Researcher: A phenylalanine sits in a loop beside a leucine-rich helix on our target, the PNPLA domain of patatin-like protein 2 from rice (Oryza sativa subsp. indica). A helical minibinder of 79 residues is modelled against that surface.

The target sequence is: LSIDGGGVRGIIPATILAFLEKELQKLDGPDARIADYFDVVAGTSTGGLLTAMLTAPNENNRPLFAADELAKFYIEHSPSIFPQKNWVLSKIAGTLRMVSGPKYDGKYLHSLLREKLGDTRLDKALTNVVIPTFDIANLQPTIFSKFELKYKPLKNALLSDISISTSAAPTFFPAHYFETKDDNGQTREFNLVDGGVAANNPTLCAM

The starting binder is: SHHREEEAKLDRDVAALHDKLGGGDSHEMHFLLWLLVYLARRILNNPDASEADKEIMRQGIEFFADSYGVSAELILAAA

Backbone model:
Amino acid sequence: LSIDGGGVRGIIPATILAFLEKELQKLDGPDARIADYFDVVAGTSTGGLLTAMLTAPNENNRPLFAADELAKFYIEHSPSIFPQKNWVLSKIAGTLRMVSGPKYDGKYLHSLLREKLGDTRLDKALTNVVIPTFDIANLQPTIFSKFELKYKPLKNALLSDISISTSAAPTFFPAHYFETKDDNGQTREFNLVDGGVAANNPTLCAM
Amino acid sequence: SHHREEEAKLDRDVAALHDKLGGGDSHEMHFLLWLLVYLARRILNNPDASEADKEIMRQGIEFFADSYGVSAELILAAA
């Protein structure tokens, strides 16, 4: 299965995935995980974060997170993920302030994602992935894909940096800066925001 | 690997269903729909599955349909 693009709408995919993974485990055993059923997982914005976390490996090359852990993560840290506007808006006023204010100016989310994802890089993802971001310094999309790493080793970024970058919505989070280095000592700088704002067609994004 | 070999047929069926549902550019919906139909086929068509398990699957389809504003009836028909 190939899934192109990302969850631009930020709908409750983590909760649905938790349900689906539980049903898969009833049929295929308690160790079954969502990533076992796809050759490629793709996503941007909150879907890109989900993509990275679904495919992140533990030490045994198995999925680091169960889908219900991801659902709990989304509930705690990203109320804008939930599609129920009235519930989310009525409780979000304080939460949005906390996410974009001093406590949630990006530092808390960065620390949490670095803690959860560790030092694992894109090349270790359990499936092929496609996670779009946008580089505000170069004004170009930057797409993180395991497919390209043999040609573009400087894109072998930490899964945490990719997750932070693709979920950095411009109205809520600052752009994410990081660097990578290849085996020849060359470096690449990244100044990334949420790829869901697609620079090539702002009219589609504005819809 | 067994589910890998049947993947192509399911891919085509889900792509057609996604289009029927008016999914448009929702890649998230398409991704989740694939899993939903995969599970629905294995549970609802399994004579060994309990009626309780089948009802849980139907409720999951209804929840998905409500979340994305699409027809649960079309999803059930595709199962």
């Amino acid at each position: 299965l190939s899934i192109d693009g990302g969850g631009v709408r930020g709908i409750i995919p983590a909760t649905i995935l938790a349900f689906l993974e539980k049903e898969l485990q009833k049929l295929d055993g308690p160790d079954a995980r969502i990533a076992d059923y796809f050759d490629v997982v793709a996503g941007t914005s909150t879907g890109g974060l989900l993509t990275a976390m679904l495919t992140a490996p533990n030490e045994n090359n198995r999925p680091l997170f169960a889908a219900d852990e991801l659902a709990k993560f989304y509930i705690e840290h990203s109320p804008s993920i939930f599609p129920q506007k009235n519930w989310v808006l009525s409780k979000i006023a304080g939460t949005l302030r906390m996410v974009s204010g001093p406590k949630y100016d990006g530092k808390y989310l960065h620390s949490l994602l670095r803690e959860k994802l560790g030092d694992t890089r894109l090349d270790k993802a359990l499936t092929n992935v496609v996670i779009p971001t946008f580089d505000i310094a170069n004004l170009q999309p930057t797409i993180f894909s395991k497919f390209e790493l043999k040609y573009k080793p400087l894109k072998n970024a930490l899964l945490s940096d990719i997750s932070i970058s693709t979920s950095a919505a411009p109205t809520f989070f600052p752009a994410h800066y990081f660097e990578t280095k290849d085996d020849n000592g060359q470096t690449r700088e990244f100044n990334l925001v949420d790829g869901g704002v697609a620079a090539n067609n702002p009219t589609l994004c504005a819809m | 690997s067994h589910h890998r070999e049947e993947e192509a047929k399911l891919d085509r069926d889900v792509a057609a269903l996604h289009d029927k549902l008016g999914g448009g550019d929702s890649h998230e919906m398409h991704f989740l729909l694939w899993l939903l139909v995969y599970l629905a086929r294995r549970i609802l068509n399994n004579p060994d599955a309990s009626e309780a398990d089948k009802e849980i699957m139907r409720q999951g389809i209804e929840f998905f349909a409500d979340s994305y504003g699409v027809s649960a009836e079309l999803i059930l028909a595709a199962a």

How do they meet?

Modeller: Every structure and binding effect we discuss is computed, not measured. The binder's second helix lays L32, W34, L35, Y38 and L39 across a largely hydrophobic patch, including target I16, L20, L24 and that phenylalanine, F38. Its third helix brings F63, F64 and Y68 against target I16. Each design is compared with the incumbent, the best binder so far.

Researcher: Does L32→F improve this binder's affinity for the target?

Modeller: No, predicted affinity drops. Binder L32, in the second helix, nestles against target P13, I16 and L17. With phenylalanine there is no reliable placement of the binder, so the new contacts are unknown. A rigid ring may be too bulky for a space that leucine fits.

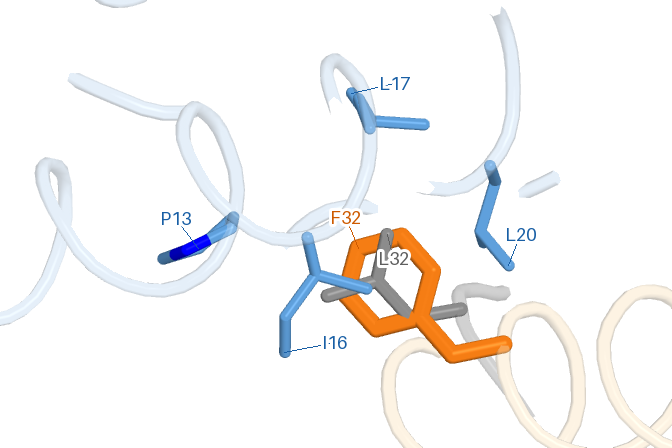
L32→F beside target P13, I16, L17 and L20, with the old side chain gray, the new one orange and target residues blue. These views use one predicted model apiece and draw its polar contacts as dashes; the text counts only contacts that most of the models share.

Researcher: Weaker or stronger: the binder with L32→I?

Modeller: Weaker, by prediction. Again the binding arrangement is uncertain, and leucine's contacts have no dependable replacement. Isoleucine is the same size but branches closer to the backbone. Taken with the phenylalanine result, that suggests shape matters here as well as hydrophobicity. L32 stays.

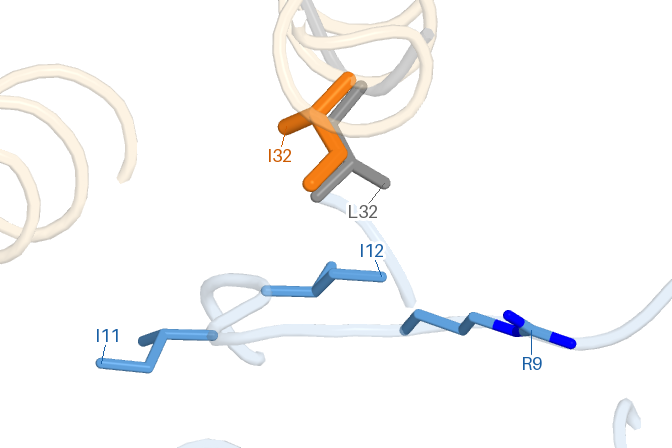
L32→I, with the old binder laid onto the new pose and target R9, I11 and I12 drawn.

Researcher: In terms of binding, is L35→F an improvement or a regression over the incumbent?

Modeller: Neither; it is predicted to perform on par. Binder L35, a turn along from L32, touches target L20, I34 and F38. Phenylalanine keeps those partners and also reaches target L24 and Y37, while binder H2 gains hydrogen bonds and packing with target D39. This spot seems roomy enough for a ring, but the added contacts bring no clear advantage, and leucine is retained.

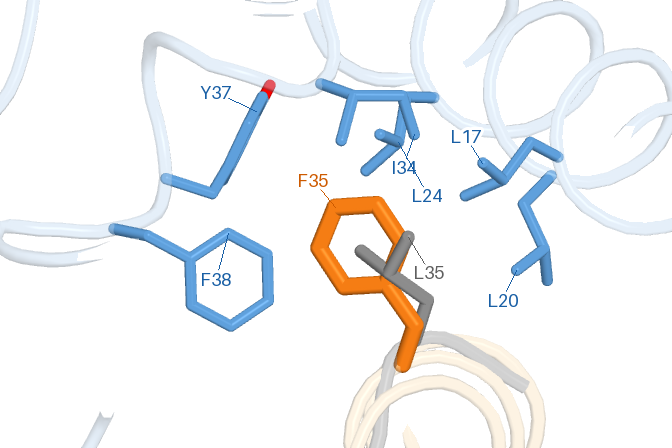
L35→F among target L17, L20, L24, I34, Y37 and F38.

Researcher: Does W34→F cost us anything in binding?

Modeller: Yes, some predicted binding is lost. Binder W34, in the second helix, rests against target F38, and the phenylalanine version cannot be placed with confidence. Both side chains are aromatic, so tryptophan's broader surface may be what suits this loop. The incumbent keeps it.

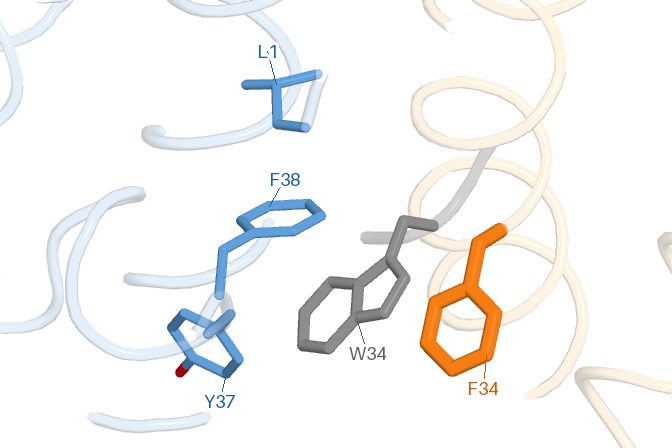
W34→F near target L1, Y37 and F38.

Researcher: Does H27→S give the target a stronger partner than the incumbent?

Modeller: No, a weaker one is predicted. Binder H27, in the second helix, has no lasting contact with the target, yet serine leaves the whole docking uncertain. The contacts don't explain this. Histidine might support the binder's local shape, but that is conjecture. H27 remains.

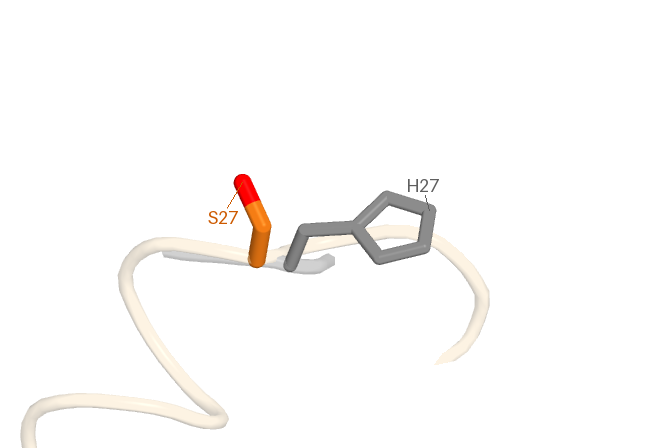
H27→S, with the old binder laid onto the new pose and no target residue close enough to draw.

Researcher: With F63→L, would the binder hold the target more firmly?

Modeller: No, about as firmly as before in the model. Binder F63, in the third helix, lies against target T15 and I16, whereas leucine makes no consistent contact. Elsewhere, salt bridges form from binder E28 to target R9 and from binder D53 to target K26. Binder I43 meets target E23, while binder Y38 leaves target Y37. These shifts may offset each other, and the substitution is not carried forward.

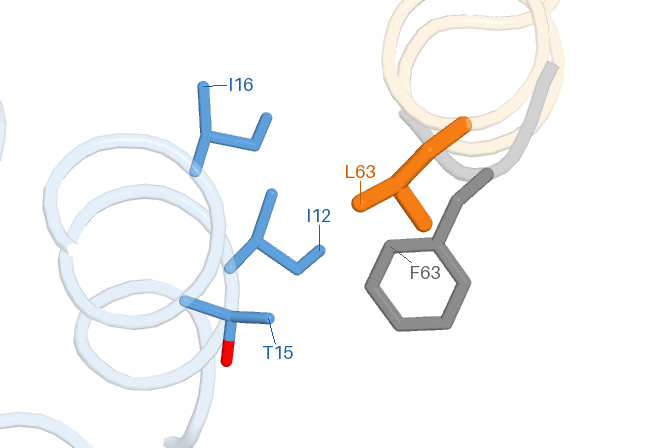
F63→L beside target I12, T15 and I16.

Researcher: Does F31→I improve affinity?

Modeller: No, computed affinity drops. Binder F31, in the second helix, only grazes target F38, and the isoleucine design has no trustworthy pose. So faint a contact hardly explains the loss, though a hydrophobic side chain branching next to the backbone may fit awkwardly here. The incumbent is unchanged.

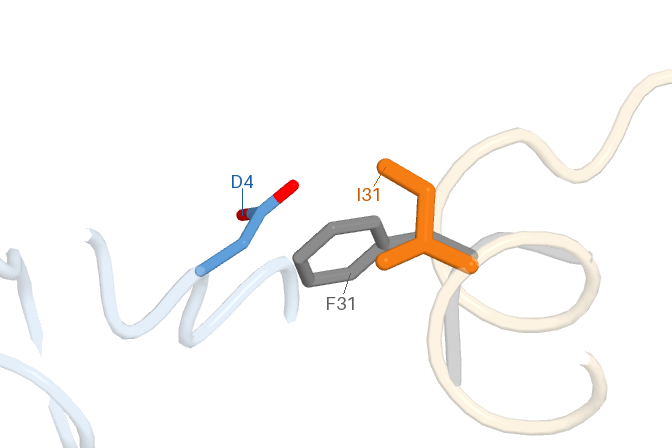
F31→I, with the old binder laid onto the new pose and target D4 drawn.

Researcher: Is the binder with R4→F weaker or stronger?

Modeller: Neither, as predicted, though with some doubt. Binder R4, in the first helix, makes no regular contact with the target, which could explain why trading its charge for a ring matters little. But the new design's placement is unreliable, so I cannot say what the ring touches. We still have the starting binder as incumbent.

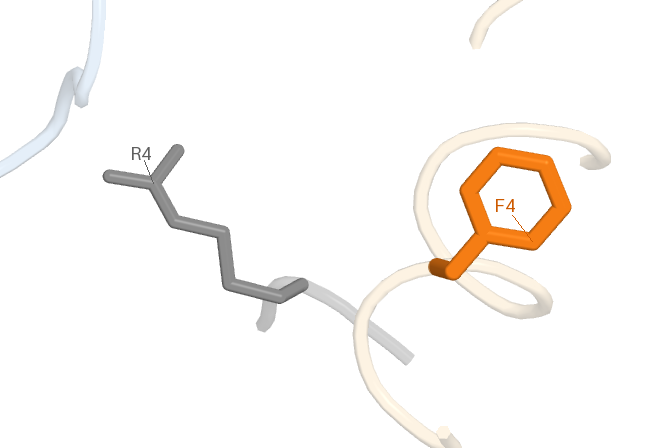
R4→F, with the old binder laid onto the new pose and no target residue near enough to show.

Researcher: Is F31→S an improvement in binding or a regression?

Modeller: A predicted improvement. Where phenylalanine merely brushed target F38, serine sits against target L1 and forms a hydrogen bond to the backbone of target S2, both in a strand. A small hydroxyl-bearing side chain can approach a backbone and pair with its polar groups. Neither phenylalanine nor isoleucine offers that bond, which plausibly explains why serine beats both. This design becomes the incumbent.

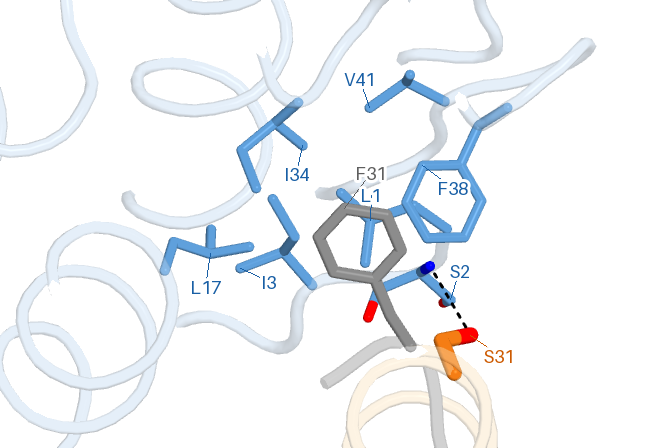
F31→S with target L1, S2, I3, L17, I34, F38 and V41.

Researcher: Does adding I56→N cost us any binding?

Modeller: No, it gains a great deal of predicted binding. Binder I56, in the third helix, only skims target F19, E23 and K26. Asparagine makes a hydrogen bond to target E23. Its amide can donate to the glutamate's carboxylate, so the likely benefit is a polar partner where a poorly packed hydrocarbon faced charged residues. The incumbent now carries F31→S + I56→N.

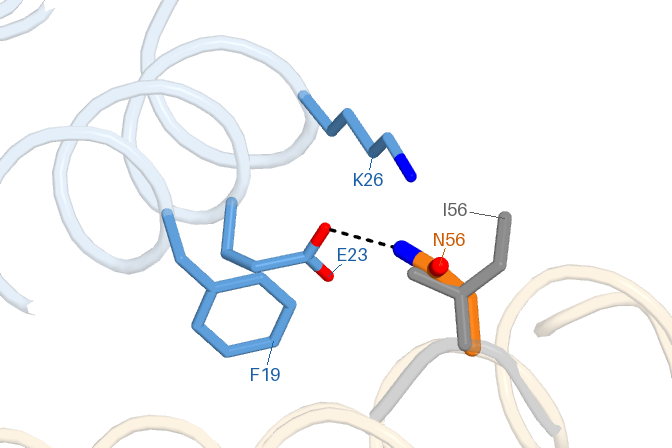
I56→N facing target F19, E23 and K26.

Researcher: Does Y68→S give the target a stronger partner than that?

Modeller: No, a far weaker one by prediction. Binder Y68, in the third helix, covers target I12 and I16, while serine holds no steady contact. The second helix suffers too: binder E28 loses target P13, and binder L32 loses target L1 and P13. The large ring probably both buries hydrophobic surface and helps seat the neighbouring helix. Y68 stays.

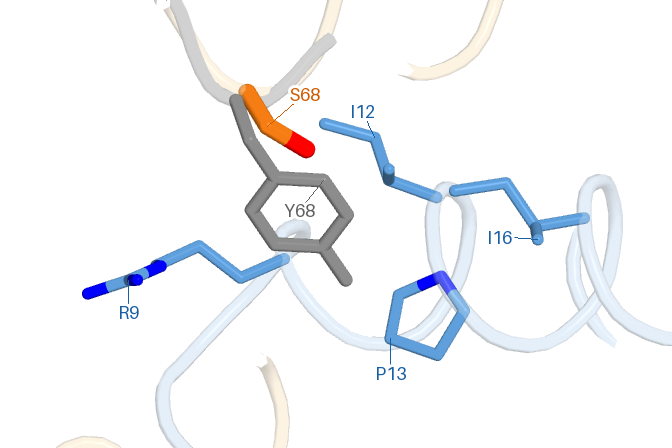
Y68→S near target R9, I12, P13 and I16.

Researcher: Would the binder hold on more firmly with F63→V?

Modeller: No, it is expected to hold about as firmly. Valine gives up the ring's packing against target T15 and I16, and binder L32 loses touch with target L1. Leucine was also tolerated at this third-helix position, so the ring's contacts appear dispensable. With nothing gained, the incumbent keeps F63.

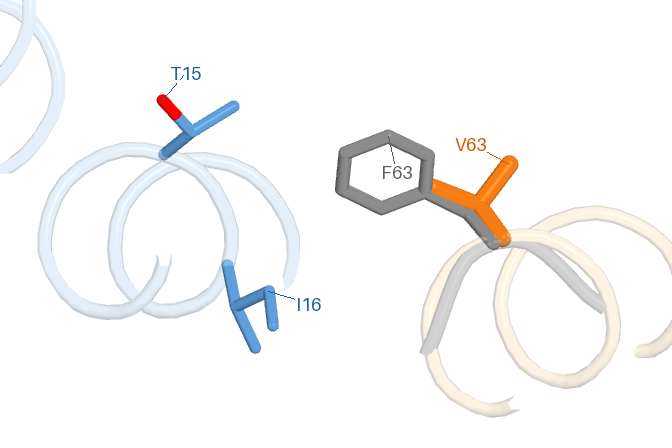
F63→V beside target T15 and I16.

Researcher: Does A78→F improve affinity for the target?

Modeller: No, predicted affinity is steady. Binder position 78, in the fourth helix, has no persistent target contact as either alanine or phenylalanine, so the added ring presumably has nothing on the target to cover. Binder L32 again parts from target L1 without evident cost. Alanine is kept.

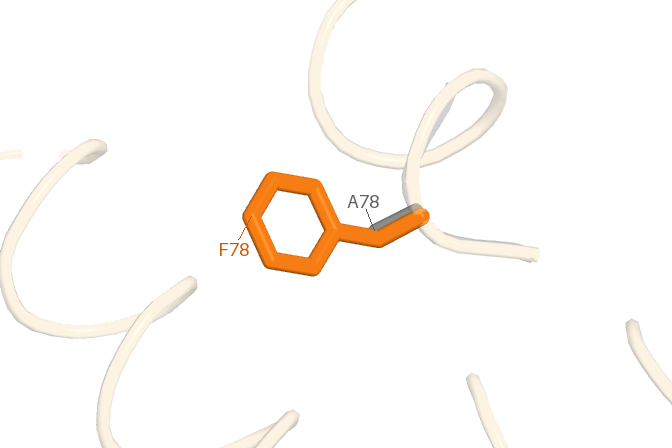
A78→F, with no target residue close enough to draw.

Researcher: Weaker or stronger with L39→V?

Modeller: Stronger, in the prediction. At this second-helix position, leucine and valine both lie against target L20, E23 and L24, so the contacts alone don't explain the gain. The shorter side chain may let the binder settle more comfortably against the target helix while still covering its leucines. The substitution is carried forward.

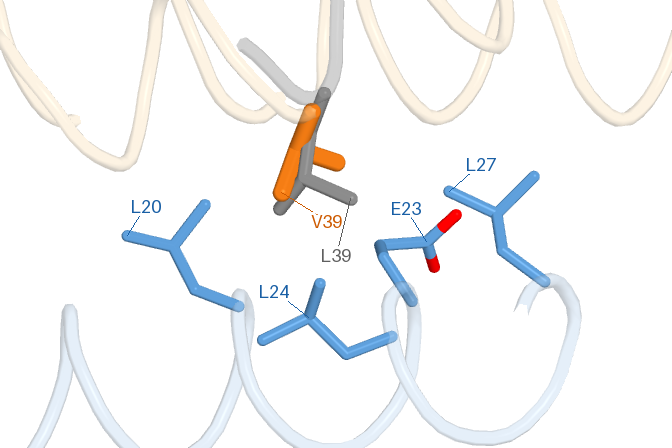
L39→V against target L20, E23, L24 and L27.

Researcher: Which design is best overall?

Modeller: The one with F31→S + I56→N + L39→V. Its predicted binding is far better than the starting binder's, and its interface is modelled with confidence.

Its sequence is: SHHREEEAKLDRDVAALHDKLGGGDSHEMHSLLWLLVYVARRILNNPDASEADKENMRQGIEFFADSYGVSAELILAAA

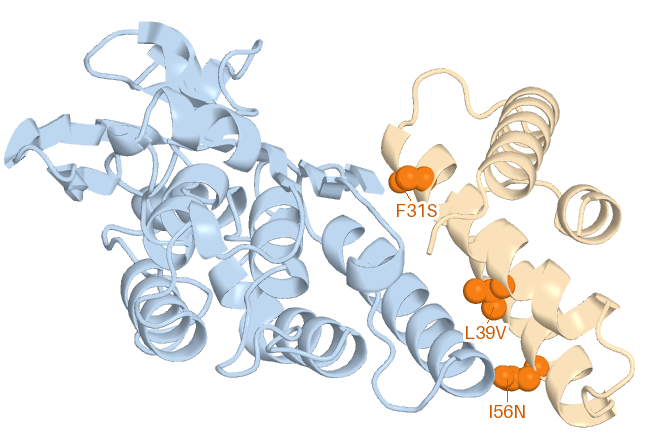
The whole final complex, target pale blue and binder pale orange, with the side chains from F31→S + I56→N + L39→V as orange spheres.

Researcher: What does this target want from a binder?

Modeller: The predictions favor a well-fitted hydrophobic core with specific polar partners beside it. On the binder, that means leucine at 32 against target P13, I16 and L17, tryptophan at 34 against target F38, and tyrosine at 68 over target I12 and I16. Position 39 prefers valine to leucine, while 35 accepts leucine or phenylalanine.

For polar contacts, they favor serine at 31 for the backbone of target S2 and asparagine at 56 for target E23. The final model also has salt bridges from binder E28 to target R9 and from binder R42 to target D28, though no substitution tests them directly.

They argue against phenylalanine or isoleucine at binder positions 31 and 32, a smaller ring at 34, serine at 27 and especially serine at 68. Binder position 63 tolerates smaller hydrophobic side chains, and adding a ring away from the interface, at 4 or 78, brings no predicted benefit.